A phenylalanine on one of the target's helices offers a broad, water-avoiding ring to a binder, close to an exposed strand edge. The target is a nitrate reductase from Gammaproteobacteria, possibly a single domain of it, and the binder is a 92-residue miniprotein. All structures and binding outcomes here are computed predictions, and none comes from an experiment.

Target sequence: MRNLVWDHLHGYTVPTPLTDIDVIYFDPACRDPERDTELENRLRACATLPWSVKNQARMHKRNGDAPYHSSLDAMSYWVEMETALAARLLTSGQIEIASPFVQHGLFKLHVTPNLKRYKPEVFRQRQHEKGWARRWPKLRFLPAAPIPPHLPD

Starting binder: EKYIEFNGVRFRLLKSYKDKDGKRVLELEVDGDELDVVLSGDVDPAVAAAVLLMVVYIPLKKSKKAKTPEERQEAYRELILLAPLAFYSYNN

The two are predicted to dock like this:
Amino acid sequence: MRNLVWDHLHGYTVPTPLTDIDVIYFDPACRDPERDTELENRLRACATLPWSVKNQARMHKRNGDAPYHSSLDAMSYWVEMETALAARLLTSGQIEIASPFVQHGLFKLHVTPNLKRYKPEVFRQRQHEKGWARRWPKLRFLPAAPIPPHLPD
Amino acid sequence: EKYIEFNGVRFRLLKSYKDKDGKRVLELEVDGDELDVVLSGDVDPAVAAAVLLMVVYIPLKKSKKAKTPEERQEAYRELILLAPLAFYSYNN
Repeated sequence: MRNLVWDHLHGYTVPTPLTDIDVIYFDPACRDPERDTELENRLRACATLPWSVKNQARMHKRNGDAPYHSSLDAMSYWVEMETALAARLLTSGQIEIASPFVQHGLFKLHVTPNLKRYKPEVFRQRQHEKGWARRWPKLRFLPAAPIPPHLPD
Repeated sequence: EKYIEFNGVRFRLLKSYKDKDGKRVLELEVDGDELDVVLSGDVDPAVAAAVLLMVVYIPLKKSKKAKTPEERQEAYRELILLAPLAFYSYNN
């Protein structure tokens, strides 16, 4: 999702190629990793895209976190605040758009570390490994713990 | 006339109201298709427009090829079911 925002704000008319499309769900009743693989295969049968399916009820150990209470709760621990944005189809037919944070920086091309789960070395390593600055040169990578502004008298 | 616009796609705003749970609901129209969107947590309309571009862009391409209302609704369901869960992070 953020890639489309970044492409748009850079004036790119050809979408940047997708490497992963992350699908998350929360089912504590079945934590079997093979279930995620089955769901990936079903999604690939519907659309030939690089789907990655992960049950958030089983991911906390891999991530070094306490157990999550929902998909939204799991998202609140992601490395960058601007990536914590989700959409789904409700049984009512409505489209739900959800985020655990107020998204102040996404449309300003900011990339900020999550202060709830502060891992600045992972944040910098992800930027480097994914090549974001090269692909989207207008991105602004902000410090994780800004100094409070001076208050005027 | 009120519009939400992102990446050259315009969504005509038909209604904006709060539901019984206090969540913002947007009723939108694009290319003759009606979308009903609920905002949960701390989502503002500009963020919603960006997400709708992603989840609407693919269904719009399929709906232009759909010959019946049922095929059009199925294109929305197929891509909305897949895309809303899929578009949190596109980068690797």

That ring is the target's Phe107, touched by the binder's Phe6, Val47 and Ala50. The binder's fourth strand pairs with the target's Ile95 and Ile97, while its tail lies near the target's Ile21 and Ile24. Each candidate mutates the reference, meaning the best design so far, and is compared with it.

## Candidate 1

Would Ala50 to Leu, Glu78 to Asp and Ala86 to His likely compromise the binder's hold on the target?

Prediction: Unlikely; the hold probably stays about the same. In the first helix, Leu50 meets the target's Phe107 just as alanine does. His86 settles against the target's Val23, while position 78 loses only a faint contact. The reference stays.

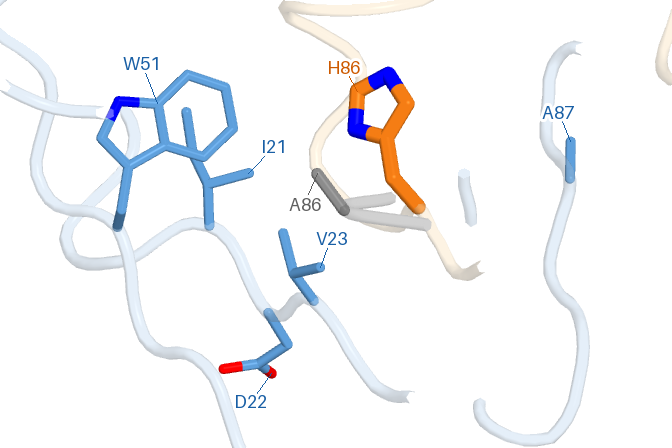
Ala86 to His near the target's Asp22, Val23 and Trp51, with the old side chain gray, the new one orange and target residues blue. Only one of the repeated predictions is pictured each time, with dashes for its possible hydrogen bonds; the description keeps to bonds found in a majority of the models.

## Candidate 2

Is complex formation favoured or disfavoured by Asp42 to Glu, Val43 to Pro and Asn91 to Gln?

Prediction: Neither, to any real extent. The binder shifts, but its loop residue 42 keeps a backbone hydrogen bond to the target's Ser99. Pro43 gives up valine's contacts with the target's Ile97 and Ala98, and Gln91 finds no lasting partner. Nothing is carried forward.

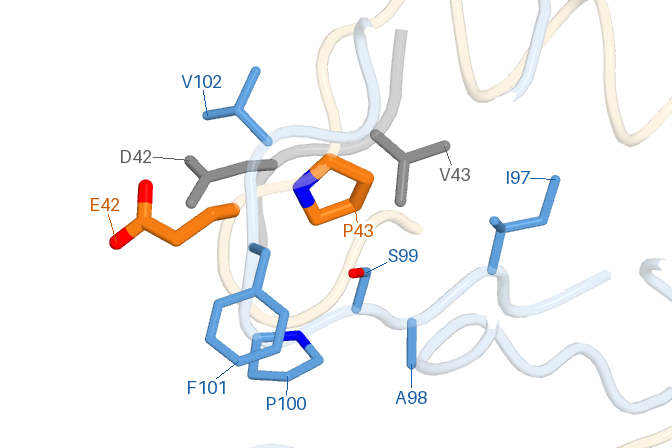
Asp42 to Glu and Val43 to Pro beside the target's Ile97, Ser99 and Phe101.

## Candidate 3

What is the expected affinity change for Asp42 to Gln, Val43 to Arg, Leu81 to Glu and Leu82 to Ile?

Prediction: A decrease. Gln42 loses the backbone bond to the target's Ser99, and Arg43 leaves the target's Ile97 and Ala98 without settling elsewhere. These losses may outweigh Ile82's new contacts with the target's Arg42 and Leu43.

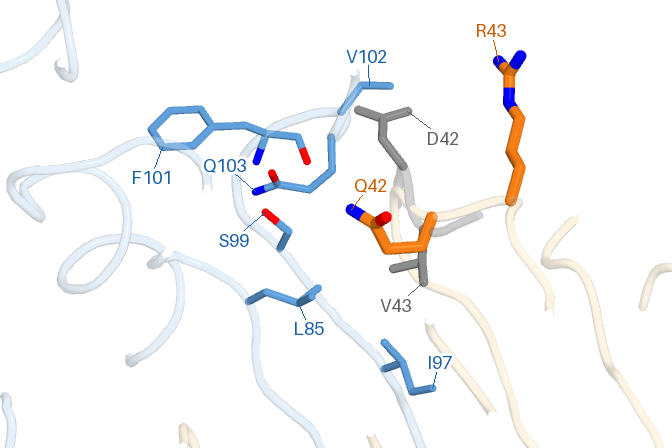
Asp42 to Gln and Val43 to Arg near the target's Leu85, Ser99 and Gln103, with the old binder laid onto the new pose.

## Candidate 4

How do Lys23 to Val and Val47 to Leu affect binding?

Prediction: Negative. The variant cannot be placed reliably on the target. In the reference, helical Val47 nestles among the target's Leu85, Gln103 and Phe107, so leucine may crowd that spot. Lys23 also skims the target's Glu96, however, and losing its charge could matter.

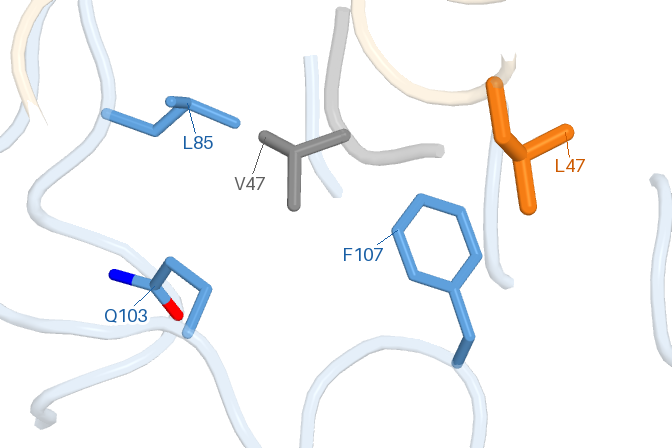
Val47 to Leu, laid onto the earlier pose, with the target's Leu85, Gln103 and Phe107.

## Candidate 5

Would Leu39 to Tyr and Phe87 to Val likely weaken the hold?

Prediction: Yes, and severely. No dependable binding arrangement emerges. Leu39 sits on the pairing strand against the target's Ile97, where tyrosine may be too bulky. Phe87 only grazes the target's Ile21, Asp22 and Leu85, and its share of the loss is unclear.

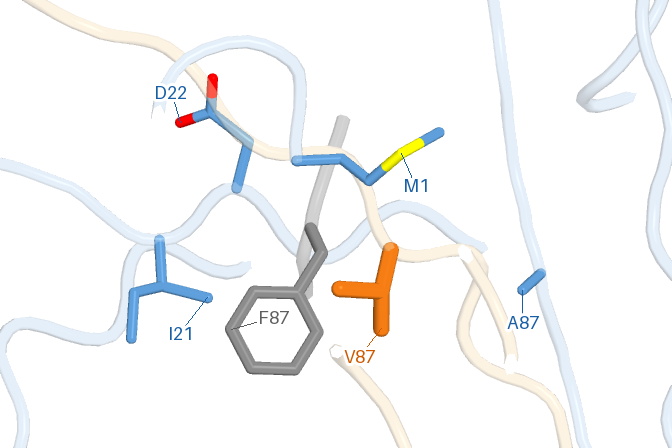
Phe87 to Val, laid onto the earlier pose, near the target's Ile21, Asp22 and Ala87.

## Candidate 6

Do Val25 to Ser, Ser40 to His, Tyr88 to Leu and Ser89 to His favour or disfavour the complex?

Prediction: They disfavour it. His40 keeps its backbone pairing but loses serine's hydrogen bond to the target's Glu96. On the fifth strand, Leu88 trades tyrosine's contacts with the target's Ile24, Trp78 and Ala86 for a brush with Val23. Either loss could contribute.

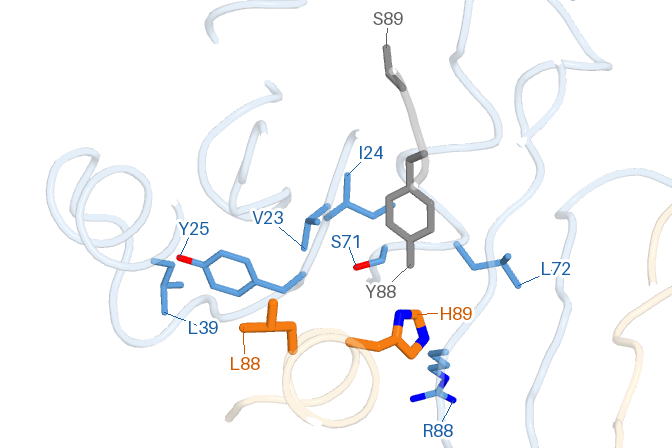
Tyr88 to Leu and Ser89 to His near the target's Val23, Ile24 and Tyr25, with the old binder laid onto the new pose.

## Candidate 7

How is affinity expected to change with Val25 to Ala and Leu52 to Phe?

Prediction: A large decrease. The binder's position becomes uncertain. Leu52 reaches from the first helix to the target's Ile97, and a rigid ring may not fit beside the paired strands. Shrinking Val25, which hardly meets the target, might instead disturb the binder's own fold.

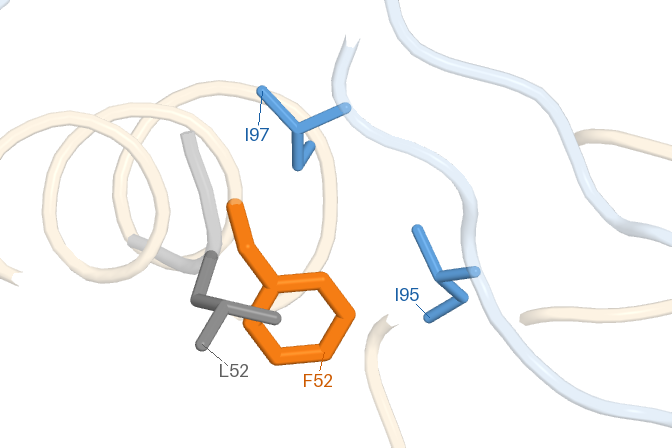
Leu52 to Phe beside the target's Ile95 and Ile97.

## Candidate 8

What is the effect of Tyr90 to Phe and Asn91 to Asp on binding?

Prediction: Positive. In the tail, Asp91 turns glancing contacts into salt bridges with the target's Arg2 and Lys130, plausibly outweighing repulsion from the target's nearby Asp20. Phe90 stays against the target's Met1 and Ile21 without a hydroxyl. Both mutations enter the reference.

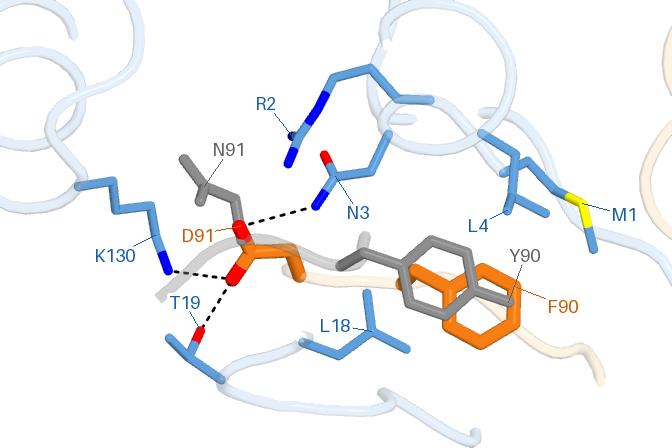
Tyr90 to Phe and Asn91 to Asp near the target's Met1, Arg2 and Lys130.

## Candidate 9

Would Asn7 to Ser, Asp36 to Gln and Met54 to Glu likely compromise the hold?

Prediction: Unlikely; it would probably tighten greatly. Gln36 adds a hydrogen bond to the target's Gln94 while preserving the strand pairing. Glu54, in the first helix, bonds to the backbone of the target's Met1, and Ser7 retains the bond to the target's His8. The added polar links may explain the gain, and all three mutations are kept.

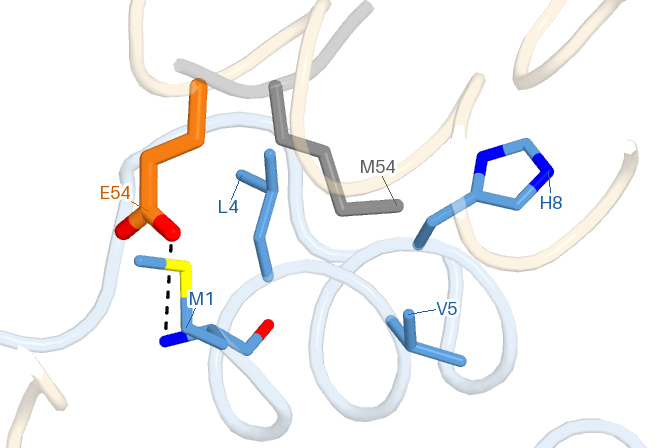
Met54 to Glu beside the target's Met1, Leu4, Val5 and His8.

## Candidate 10

Is complex formation favoured or disfavoured by Gln36 to Lys and Val37 to Met?

Prediction: Strongly disfavoured. The model finds no convincing placement. Both positions lie on the pairing strand, where Gln36 bonds to the target's Gln94 and Val37 rests against the target's Ile97. Replacing an amide and a compact, strand-friendly valine with long, flexible side chains may unsettle this edge.

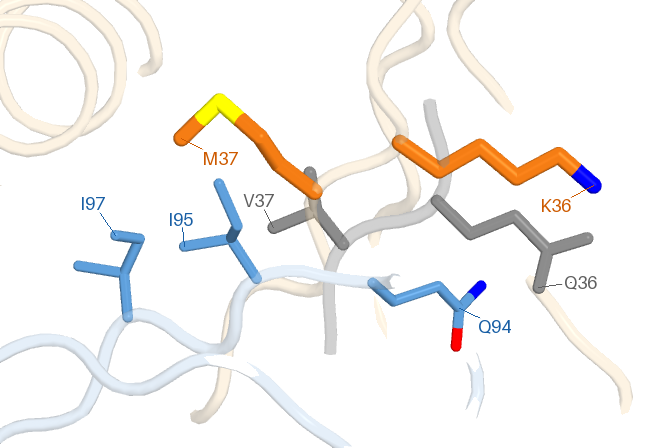
Gln36 to Lys and Val37 to Met opposite the target's Gln94, Ile95 and Ile97.

## Candidate 11

What affinity change is expected from Tyr17 to His, Gln36 to Ser, Val51 to Tyr and Phe87 to His?

Prediction: A large decrease. In the current reference, Phe87 pairs through its backbone with the target's Ile24 and lies among that chain's Ala86, Arg88, Glu96 and Ala98. The smaller, more polar His87 keeps only Arg88, a plausible source of the drop. Ser36 preserves glutamine's contacts, and Tyr51 actually adds some.

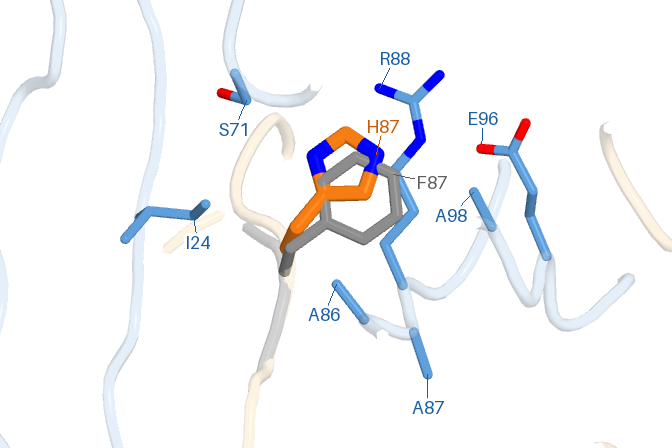
Phe87 to His among the target's Ile24, Ala86, Arg88 and Glu96.

## Candidate 12

What do Ile80 to Tyr, Ala86 to Met, Phe87 to Trp and Tyr88 to Val do to binding?

Prediction: Positive. Tyr80 brings the second helix against the target's Ile21 and Leu49, and Met86 reaches the target's Val23, Tyr25 and Leu39. Trp87 retains most of phenylalanine's contacts, while Val88 keeps only its backbone bond to the target's Ala87. Broader nonpolar contact may be responsible. All four join the reference.

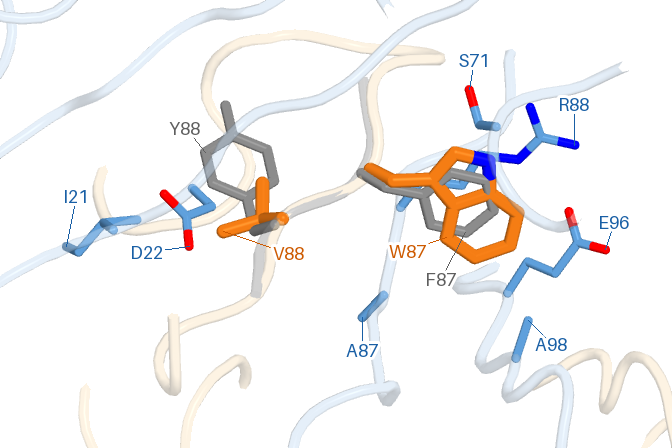
Phe87 to Trp and Tyr88 to Val near the target's Ala87, Arg88 and Glu96.

## Candidate 13

Would Phe6 to Met and Met86 to Val likely loosen the hold?

Prediction: Yes, considerably. On the first strand, Phe6 spans the target's Leu4, Val5, His8 and Phe107, whereas methionine reaches only His8. The shorter Val86 falls short of the target's Leu39. Both mutations appear to leave nonpolar surface uncovered.

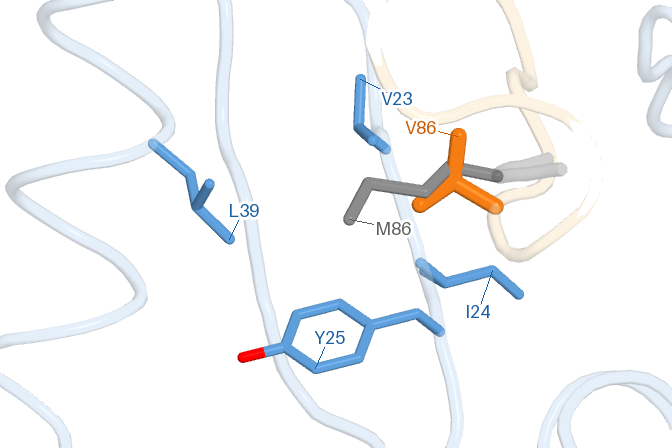
Met86 to Val beside the target's Val23, Tyr25 and Leu39.

## Candidate 14

Is the complex favoured or disfavoured by Leu35 to Asn, Pro84 to Gln and Asp91 to Ile?

Prediction: Strongly disfavoured. Asp91, which in this reference forms hydrogen bonds with the target's Arg2, gives way to an isoleucine lying against the target's Asp22 and Trp78. That polar neighbourhood probably suits it poorly. Positions 35 and 84 remain marginal contacts, though they could affect the binder's shape.

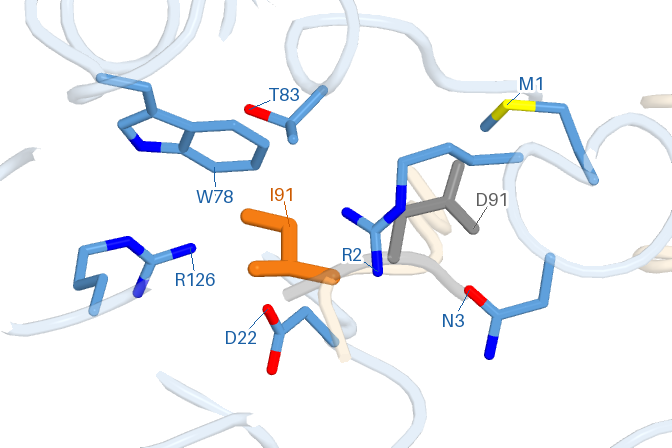
Asp91 to Ile near the target's Arg2, Asp22 and Trp78.

## Candidate 15

What is the expected affinity change for Leu35 to Val, Val47 to Ala, Trp87 to Asp and Val88 to Phe?

Prediction: A decrease. Asp87 gains a salt bridge to the target's Arg88, but the ring's broad contact disappears, as do the backbone bonds from positions 87 and 88. The binder shifts, and Ala47 no longer reaches the target's Phe107. The charge pair seems insufficient compensation.

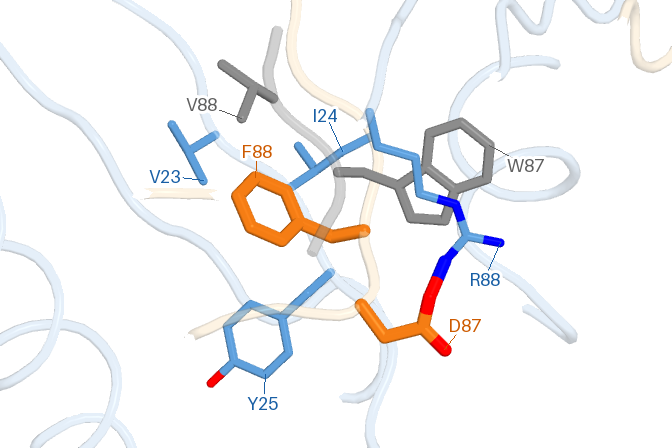
Trp87 to Asp and Val88 to Phe near the target's Ile24 and Arg88, with the old binder laid onto the new pose.

## Candidate 16

What is the effect of Ala46 to Gln and Asn92 to Tyr on binding?

Prediction: Negative. Helical position 46 still touches the target's Phe107. At the binder's tip, Tyr92 abandons asparagine's hydrogen bonds with the target's Asp22 and Thr83 for new ones with Asn3 and Lys130. Asp91 ends up near the target's like-charged Asp22, which may make the exchange costly.

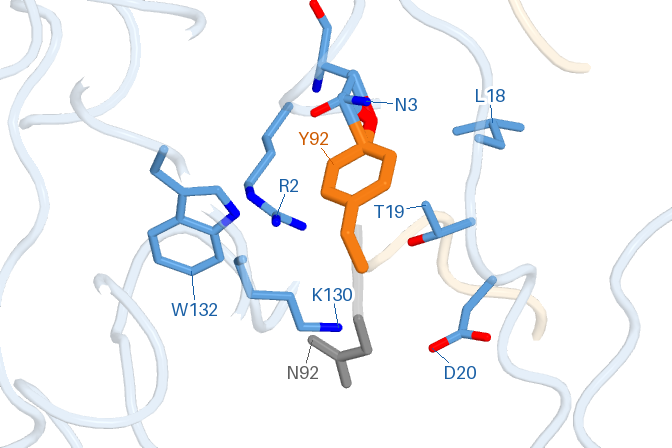
Asn92 to Tyr near the target's Arg2, Asn3 and Lys130, with the old binder laid onto the new pose.

## Candidate 17

Would Lys23 to Phe, Ala46 to Ile, Leu81 to Ile and Ser89 to Tyr likely compromise the hold?

Prediction: Yes, severely. Phe23 forfeits a salt bridge to the target's Glu96, and Ile81 loses touch with the target's Arg88 and Ile95. Tyr89 loses serine's hydrogen bonds to the backbone of the target's Asp22 and Leu85, perhaps because its ring is too large there.

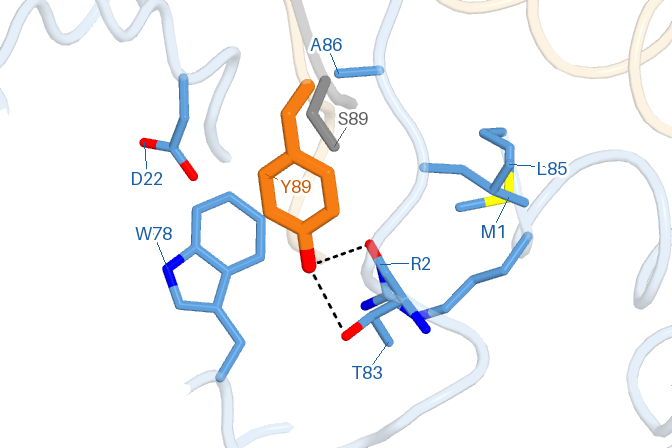
Ser89 to Tyr near the target's Asp22, Trp78 and Leu85.

## Candidate 18

Do Ser7 to Asn, Ala46 to Leu, Leu81 to Glu and Val88 to Leu favour or disfavour complex formation?

Prediction: They strongly disfavour it. Charged Glu81 gives up leucine's contacts with the target's Arg88 and Ile95. Yet Asn7 still bonds to the target's His8, Leu46 still meets its Phe107, and Leu88 gains its Val23 and Trp51. The contacts only partly explain so large a drop.

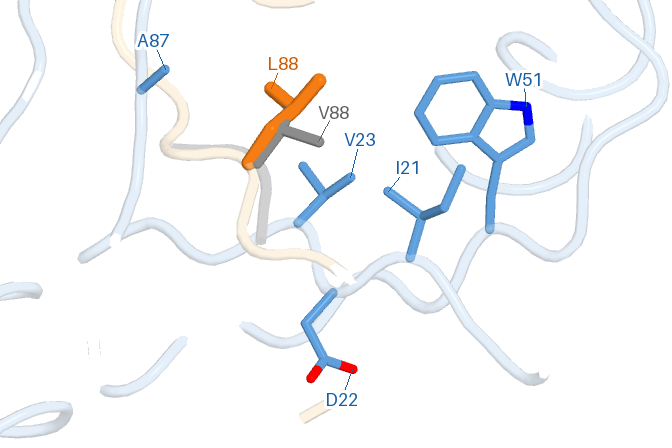
Val88 to Leu beside the target's Val23, Trp51 and Ala87.

## The resulting design

Candidate 12 is the overall best, carrying its own mutations and those of candidates 8 and 9. It is predicted to bind far better than the starting binder, with a confidently modelled interface.

Final binder: EKYIEFSGVRFRLLKSYKDKDGKRVLELEVDGDELQVVLSGDVDPAVAAAVLLEVVYIPLKKSKKAKTPEERQEAYRELYLLAPLMWVSFDN

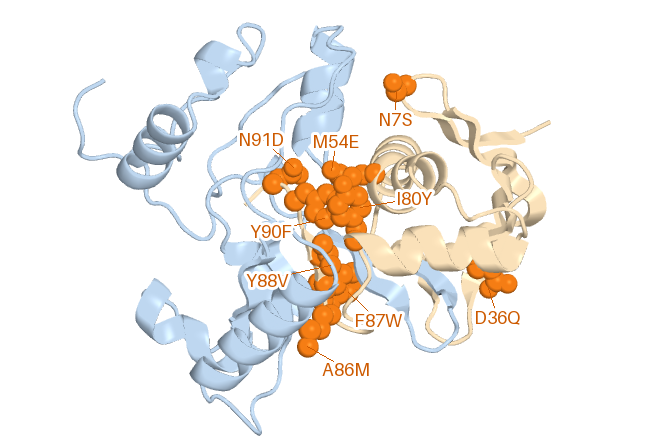
The final complex, with the target pale blue, the binder pale orange and side chains that differ from the start as orange spheres.

The predictions favour a binder that pairs with the target along two stretches. Binder residues 36 to 40 follow the target's Ile95 and Ile97, and residues 87 to 89 bond to its Ile24, Ala87 and Asp22. The favoured side chains there are glutamine at 36, aliphatic ones at 37 to 39, a large aromatic at 87 and a small serine at 89.

Around these strands, the binder's Phe6 and Val47 cover the target's Phe107, while Tyr80, Leu81, Met86 and Phe90 supply further nonpolar contact. Polar links come from the binder's Ser7, Lys23, Glu54, Asp91 and Asn92, reaching the target's His8, Glu96, Met1, Arg2 and Thr83 respectively.

Since the mutations come in groups, the cautions are inferences. The predictions argue against extra bulk at binder positions 39, 46, 47, 52 and 89, losing the ring at 6 or 87, a charge at 81, and a nonpolar side chain at 91.